Designing a nanobody against a halobacterial HhH-GPD protein

The target is an HhH-GPD domain-containing protein from Halobacteria, or possibly one domain of it, from a family known for DNA repair.

Target sequence: MNSSLPFGNTSVCVNTIESLVDSEQAVSQANKGNVDQPEKRIQRFIEAIPELLDWLEDCGRSYPWRETTDPWEVYLAEILLQRTRGDAVEKIYSDVLQKFPDPDALARTSEGEIEDLVRSLGFVNHRTRTLADVGKIFTEEFNGEIPDSVEELKKPWRVGDYSARATQLFARGQPMALVDANFARVIGRILGYEMPSQPHKSDDVYALLEALTPDDPDIARSFNLAILDLGAMVCTPKNPDCQSCPVNSACDYYDSNRSGDDSSSKESPK

The starting binder is a 114-residue nanobody: DVQLQESGGGLVQAGGSLRLSCAASGSFSDFAKTGWWRQAPGKEREFVARITSGGSTRLADSVKGRFTISIDSAENTLALQMNRLKPEDTAVYYCFAVKHSMYWGQGTQVTVSS

A model of the two together, with the target as the first chain:
Amino acid sequence: MNSSLPFGNTSVCVNTIESLVDSEQAVSQANKGNVDQPEKRIQRFIEAIPELLDWLEDCGRSYPWRETTDPWEVYLAEILLQRTRGDAVEKIYSDVLQKFPDPDALARTSEGEIEDLVRSLGFVNHRTRTLADVGKIFTEEFNGEIPDSVEELKKPWRVGDYSARATQLFARGQPMALVDANFARVIGRILGYEMPSQPHKSDDVYALLEALTPDDPDIARSFNLAILDLGAMVCTPKNPDCQSCPVNSACDYYDSNRSGDDSSSKESPK
Amino acid sequence: DVQLQESGGGLVQAGGSLRLSCAASGSFSDFAKTGWWRQAPGKEREFVARITSGGSTRLADSVKGRFTISIDSAENTLALQMNRLKPEDTAVYYCFAVKHSMYWGQGTQVTVSS
């Protein structure tokens, strides 16, 4: 990580995290998801956040869109990442930035040329249409500039809450919750929270993650990146590598699954 | 697609030294981060050290001043120099590498006798 960028500080202690999270609200939200002993579970999670942040620094992924605070560059990355892998996006990201340094450049580019640039990522018809609409709307309604708010960022076709919130968080330092399948899976497993079938549409899930997100630009950024990278590399949908998880000592899923051959260890919630 | 293999483990007396190596099927310069974790009997896996592609290092507090991590670009190996070994350093040591996924070696045993 470049130390000149607004990245998280790996020296963060538990007392600092406690002052930045809304633990009372997190406990209230945990009850709505039927978390066992929610006060203890939330406190153990908060105490583990410094280890999670250290893990990101030591083992987290590196991508070029994590090295910029330019909202346009982050926004483009989030659109390119829709329904595709980071390694595929990384291969074309520099070319995309060079071709589309601002919304006006995008608006002047034909749909055929946009399609050619993003073809290797798949989802080509949707991605091309989204990019064309971004160029049109930001040029016609926002003077050729990327707008300032989540709601304005969502105006182009198929730009949703995740992409808009990620832009504000990663580029502009607004401590916001991100919710997708990875966030729901990781947080749900750690807390023992019963996630709804569509977590990204649940006000309760957003309220939970907002309460858990430390209210500091750099720490919120690192916290969200750490959960993303845990979900991608450790806490995967199938066969999670709980042995290497930096927060396994705070994790309901890990407690429950390693005690599966001894019924006495399942009688007490952790 | 990435394979990692540790070597250099063994039995050593307290106060002694060992040098662990990790070989990769690809170039170590292609990974954003590489390093070592360890797992002592009956304990959780714990972080030991990592080095970034830019050469920045971090070591766990328990090994600071005693362990050194490095990459030999000519030999394409990751190394962990372990000095002033203590019985509590006894563990299986795992090499890891990160780019878009996290890759692990199979581990090498280090046993420090008192």

Numbering runs sequentially along each chain, without an antibody scheme. The site centers on the target's helical stretch D54–C59 and the following loop, G60–Y63, with further contributions from R85–E90 and scattered residues between M233 and R258. All structures and binding effects described here are computed, and none is measured in a laboratory. Each mutant edits the nanobody and is compared with the best design so far, initially the starting sequence.

1. What does R58Y do? In CDR2, the binder's R58 lies against the target's D58 and forms a salt bridge with it. Prediction: the edit is severely damaging, and the model finds no convincing way to place the mutant on the target. Tyrosine is uncharged, so the missing salt bridge is a likely cause.

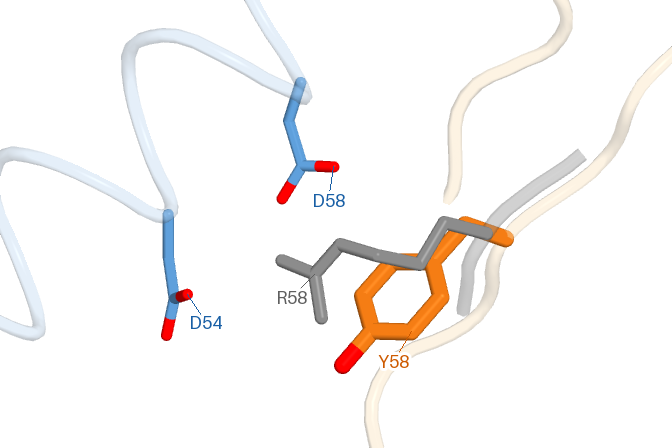
R58Y beside target D54 and D58, with the old side chain in gray, the new one in orange and target residues in blue. Throughout, dashed lines are the polar contacts of just the one model drawn; the description keeps to bonds found in a majority of the models.

2. How does R50N+F96D+H100R+S101G fare? R50 in CDR2 pairs with the target's acidic E57 and D58. In CDR3, F96 rests on target C59, H100 contacts target Y63 and D87, hydrogen bonding to the former, and S101 grazes target M233. Prediction: this is a much weaker binder, with no reliable binding geometry. Removing a positive charge and replacing a hydrophobic ring with an acid could both hurt, but the four edits cannot be separated.

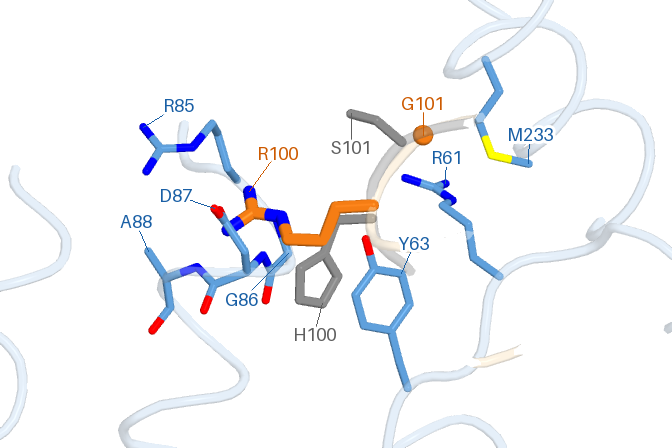
H100R and S101G, overlaid on the earlier pose, near target Y63, R85, D87 and M233.

3. What about G54E? This CDR2 glycine makes no lasting contact with the target. Prediction: the edit is advantageous and joins the best design so far. The glutamate makes no lasting contact either, so the interface does not explain the gain.

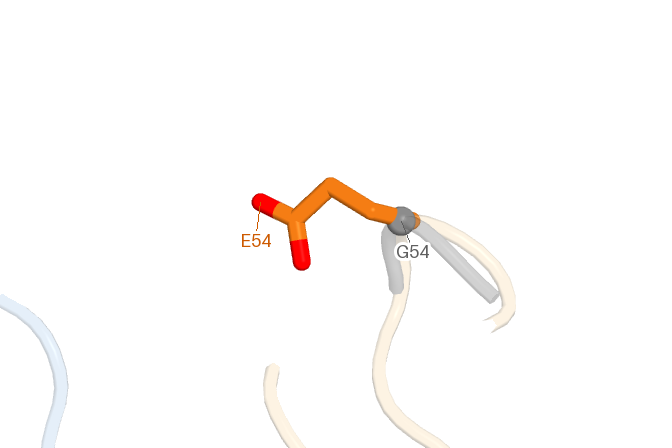
G54E, with no target residue close enough to draw.

4. What happens with H100I? In the current model, the binder's H100 sits against target Y63 and D87 and hydrogen bonds to target E90. Prediction: the mutant is a weaker binder and is set aside. Isoleucine still touches Y63 and D87 but cannot form the hydrogen bond. A purely hydrophobic side chain may be a poor match for this acidic patch.

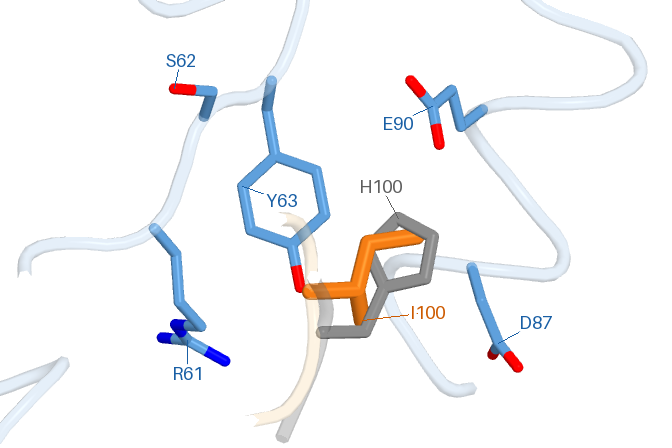
H100I among target R61, S62, Y63, D87 and E90.

5. What is the effect of K33W? K33 in CDR1 lies along target D58 and C59 and hydrogen bonds to the backbone of target G60. Prediction: the edit is highly damaging, leaving the nanobody's placement uncertain. Lysine can reach the backbone carbonyls exposed where a helix ends, and a bulky, neutral tryptophan probably cannot do the same job.

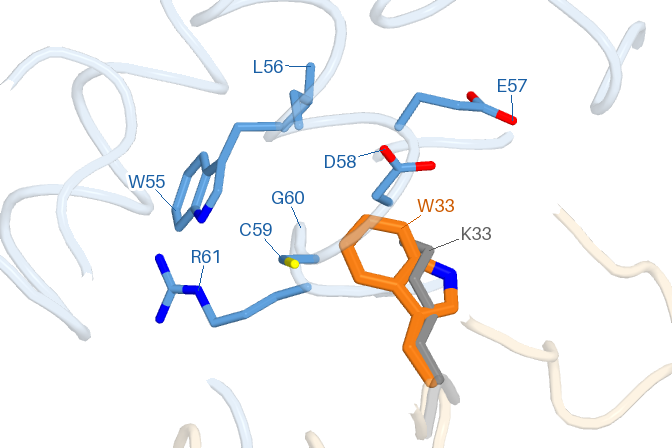
K33W, overlaid on the earlier pose, alongside target residues W55 through R61.

6. How does H100E compare? The edit replaces the histidine that touches target Y63 and D87 and hydrogen bonds to target E90. Prediction: the mutant is a stronger binder, and E100 is carried forward alongside E54. The contacts do not account for this, since the glutamate loses the Y63 and E90 interactions and sits against the similarly charged D87. Like histidine, though, it is polar.

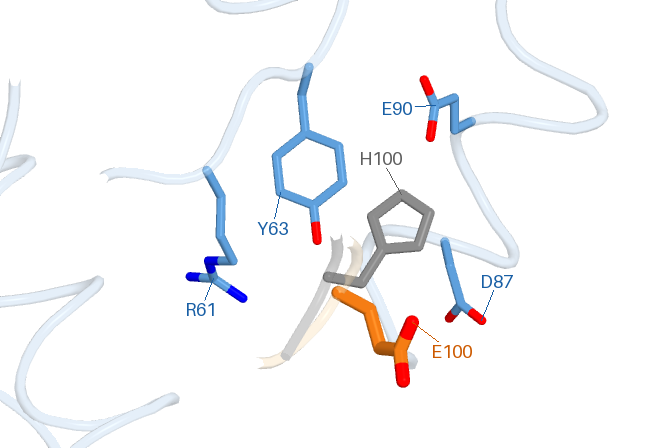
H100E near target R61, Y63, D87 and E90.

7. What does V98F do? V98 in CDR3 nestles among target C59, R61 and M233. Prediction: this is a far poorer binder, for which no trustworthy complex emerges. Both side chains are hydrophobic, so size or shape is the likely problem: the space that holds valine may not admit a ring.

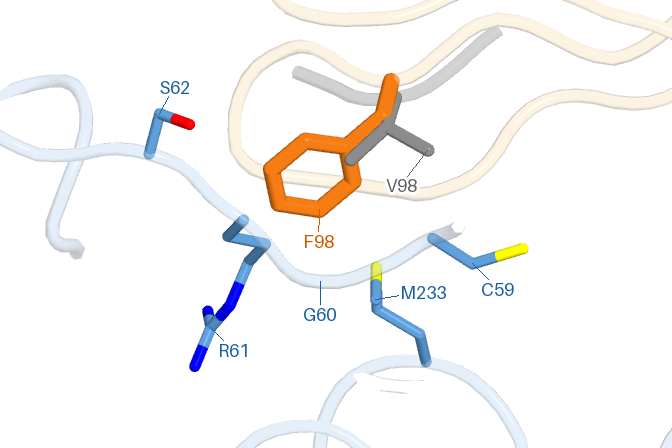
V98F, overlaid on the earlier pose, near target C59, R61 and M233.

8. What comes of A32G+K33P+R58V+V98I? In CDR1, A32 touches target S62, and K33 hydrogen bonds to the backbone of target G60. R58 pairs with target D58, while V98 contacts target C59, R61 and M233. Prediction: the combination is severely damaging and yields no dependable pose. Losing both positive charges is a plausible cause, consistent with mutants 1 and 5. The result says little about A32G or V98I alone.

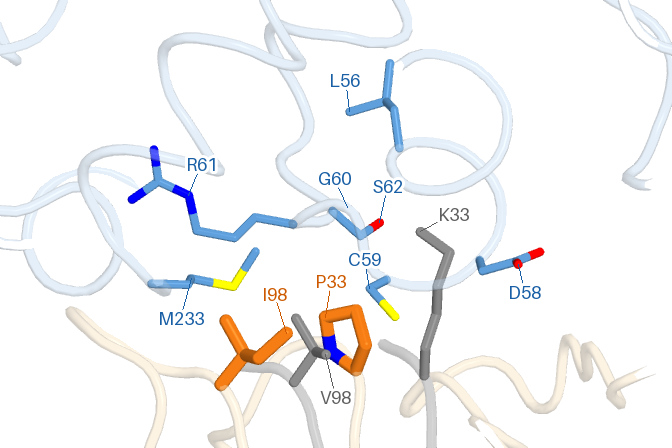
K33P and V98I near target D58, C59, G60, R61 and M233.

9. And R58D+F96H+V98F+E100Q? R58 forms a salt bridge with target D58, F96 and V98 share target C59, and E100 lies against target D87. Prediction: the mutant is a much weaker binder, again without a credible placement. An aspartate would be expected to repel target D58, and V98F is already predicted to be harmful by itself. The roles of the other two edits remain unknown.

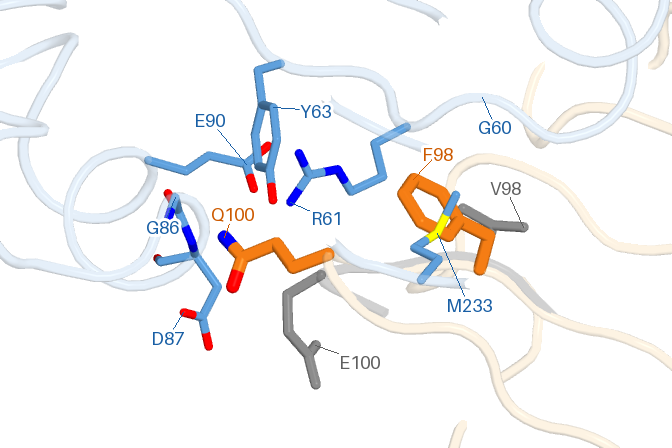
V98F and E100Q, overlaid on the earlier pose, near target R61, Y63, D87, E90 and M233.

10. What does D30S change? D30 belongs to CDR1 and has no persistent contact with the target. Prediction: the edit is tolerated, with essentially no change, and is not kept. Serine also stays clear of the target, which probably explains why the charge matters so little here.

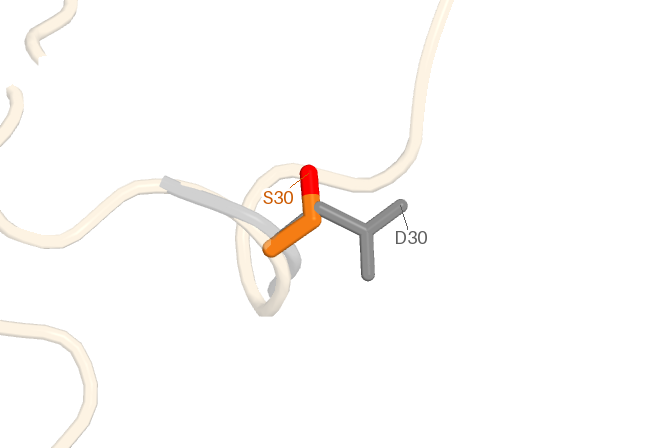
D30S, with no target residue within drawing range.

11. How does F28L+F31L+T34V+E100H turn out? The three CDR1 residues do not consistently touch the target, while E100 sits against target D87. Prediction: this is a poorer binder, so the best design so far stands. The restored histidine regains target Y63 and its hydrogen bond to target E90, but the binder's A32 loses touch with target S62. Undoing mutant 6 could account for the decline, as could a reshaped CDR1.

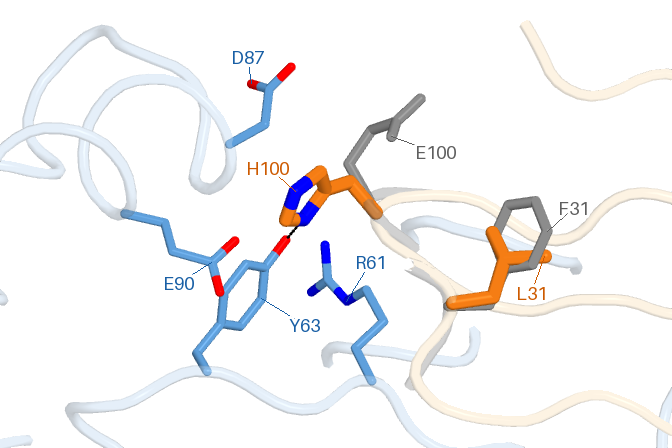
E100H and F31L, shown with target R61, Y63, D87 and E90.

12. What about S56I? The binder's S56, in CDR2, makes no regular contact with the target. Prediction: the edit is roughly neutral and is not adopted. Isoleucine likewise finds no partner, so it probably has little to contribute. Elsewhere, the binder's K33 picks up a contact with target E57, without evident benefit.

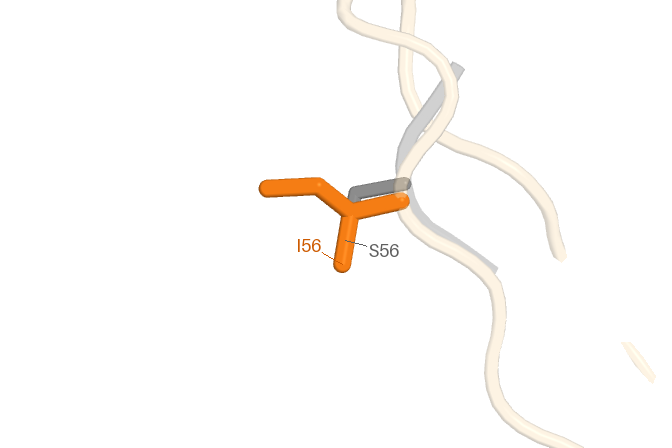
S56I, with no target residue near enough to show.

13. What results from F28L+S53D+E100H+S101E? F28 in CDR1 and S53 in CDR2 have no stable target contacts. E100 adjoins target D87, and S101 only brushes target A232 and M233. Prediction: the mutant is a stronger binder, and all four edits are carried forward. E101 forms a salt bridge with target R85. H100 lies against target Y63, D87 and E90, hydrogen bonding to E90 and the backbone of target S62. The binder's K99 gains a backbone hydrogen bond with S62 and a salt bridge with E90. These additions plausibly outweigh two lost contacts, binder A32 with target S62 and binder E44 with target N248. L28 and D53 stay off the interface, and no single edit can take the credit.

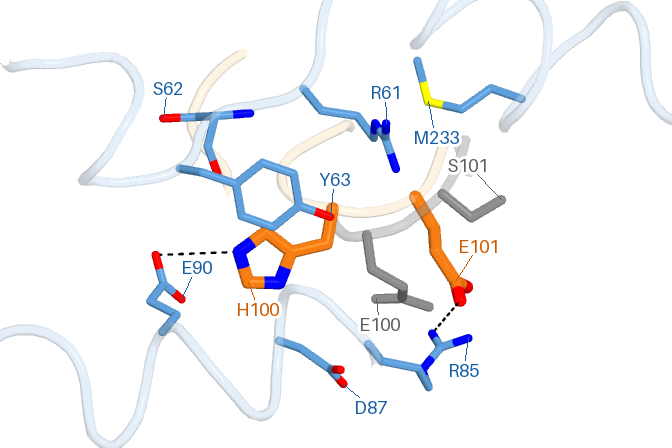
E100H and S101E near target S62, Y63, R85, D87 and E90.

14. What does H100I do in this setting? H100 now hydrogen bonds to both target E90 and the backbone of target S62, while touching target Y63 and D87. Prediction: the edit is strongly damaging, a larger setback than in mutant 4. Isoleucine keeps only the Y63 and D87 contacts. The binder's V98 also loses target R61 and M233, and its framework R45 loses target S244. This suggests that histidine helps seat the surrounding interface in this design.

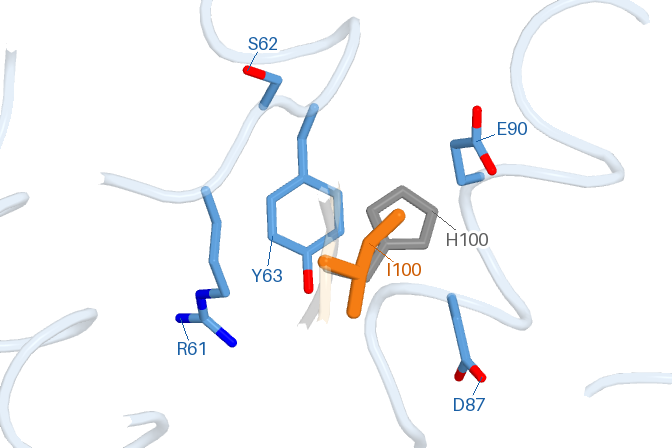
H100I beside target R61, S62, Y63, D87 and E90.

15. How does R50H+R58K+F96I+E101M fare? The two arginines form salt bridges with target D58, and R50 also reaches target E57. F96 rests on target C59, and E101 pairs with target R85. Prediction: the mutant is a far weaker binder with no well-defined pose, and it is discarded. Lysine retains a positive charge, but histidine is usually neutral and methionine cannot pair with R85. Lost salt bridges are a likely contributor, though no edit is isolated.

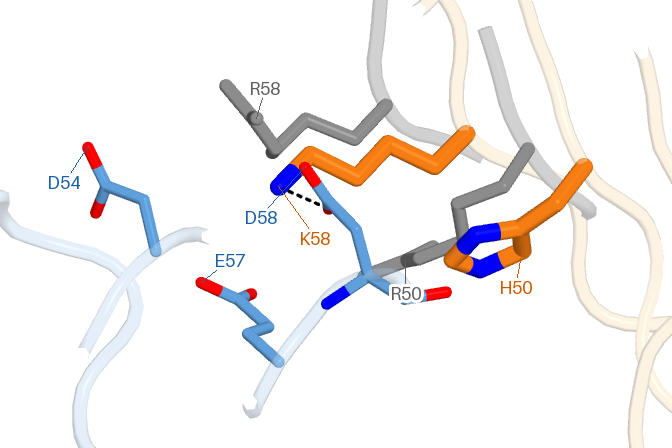
R50H and R58K near target D54, E57 and D58.

The best design overall is mutant 13, which carries F28L+S53D+G54E+S101E relative to the start, with position 100 back at histidine. It has a confidently modelled interface and is expected to be a much stronger binder than the starting nanobody.

Final sequence: DVQLQESGGGLVQAGGSLRLSCAASGSLSDFAKTGWWRQAPGKEREFVARITDEGSTRLADSVKGRFTISIDSAENTLALQMNRLKPEDTAVYYCFAVKHEMYWGQGTQVTVSS

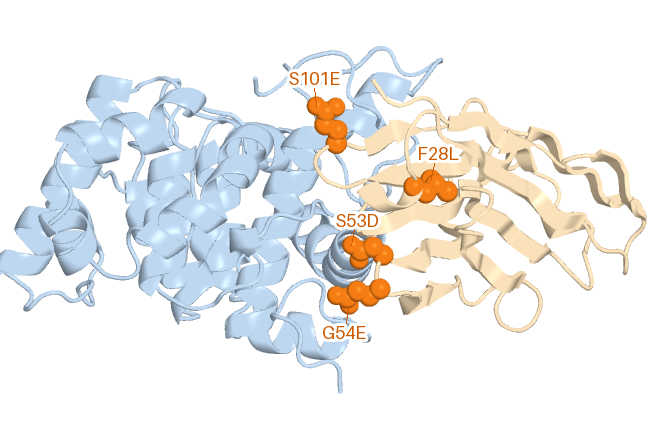
The final complex, with the target in pale blue, the binder in pale orange and side chains that differ from the start as orange spheres.

For this target, the predictions favor positive side chains around its E57 and D58. The binder's R50 and R58 supply salt bridges, while K33 reaches the backbone at the helix end. Every mutant that replaces one of these three fares much worse, although R50 is never changed alone.

Around target C59, the models favor hydrophobic cover from the binder's W37, F96, V98 and M102, with a compact side chain at 98. The framework extends the interface, with F47 on target D58, Q39 and R45 at target Q243, and E44 at target Y254, though none of these is varied.

In CDR3, the predictions favor a polar residue at 100. Glutamate leads in an earlier background, while histidine serves in the final design, flanked by K99 facing target E90 and an acid at 101 facing target R85. E54 is also favored, for reasons the contacts do not reveal. The changes to avoid are removing the positive charges at binder positions 33 and 58, placing a bulky ring at 98 and putting a hydrophobic residue such as isoleucine at 100.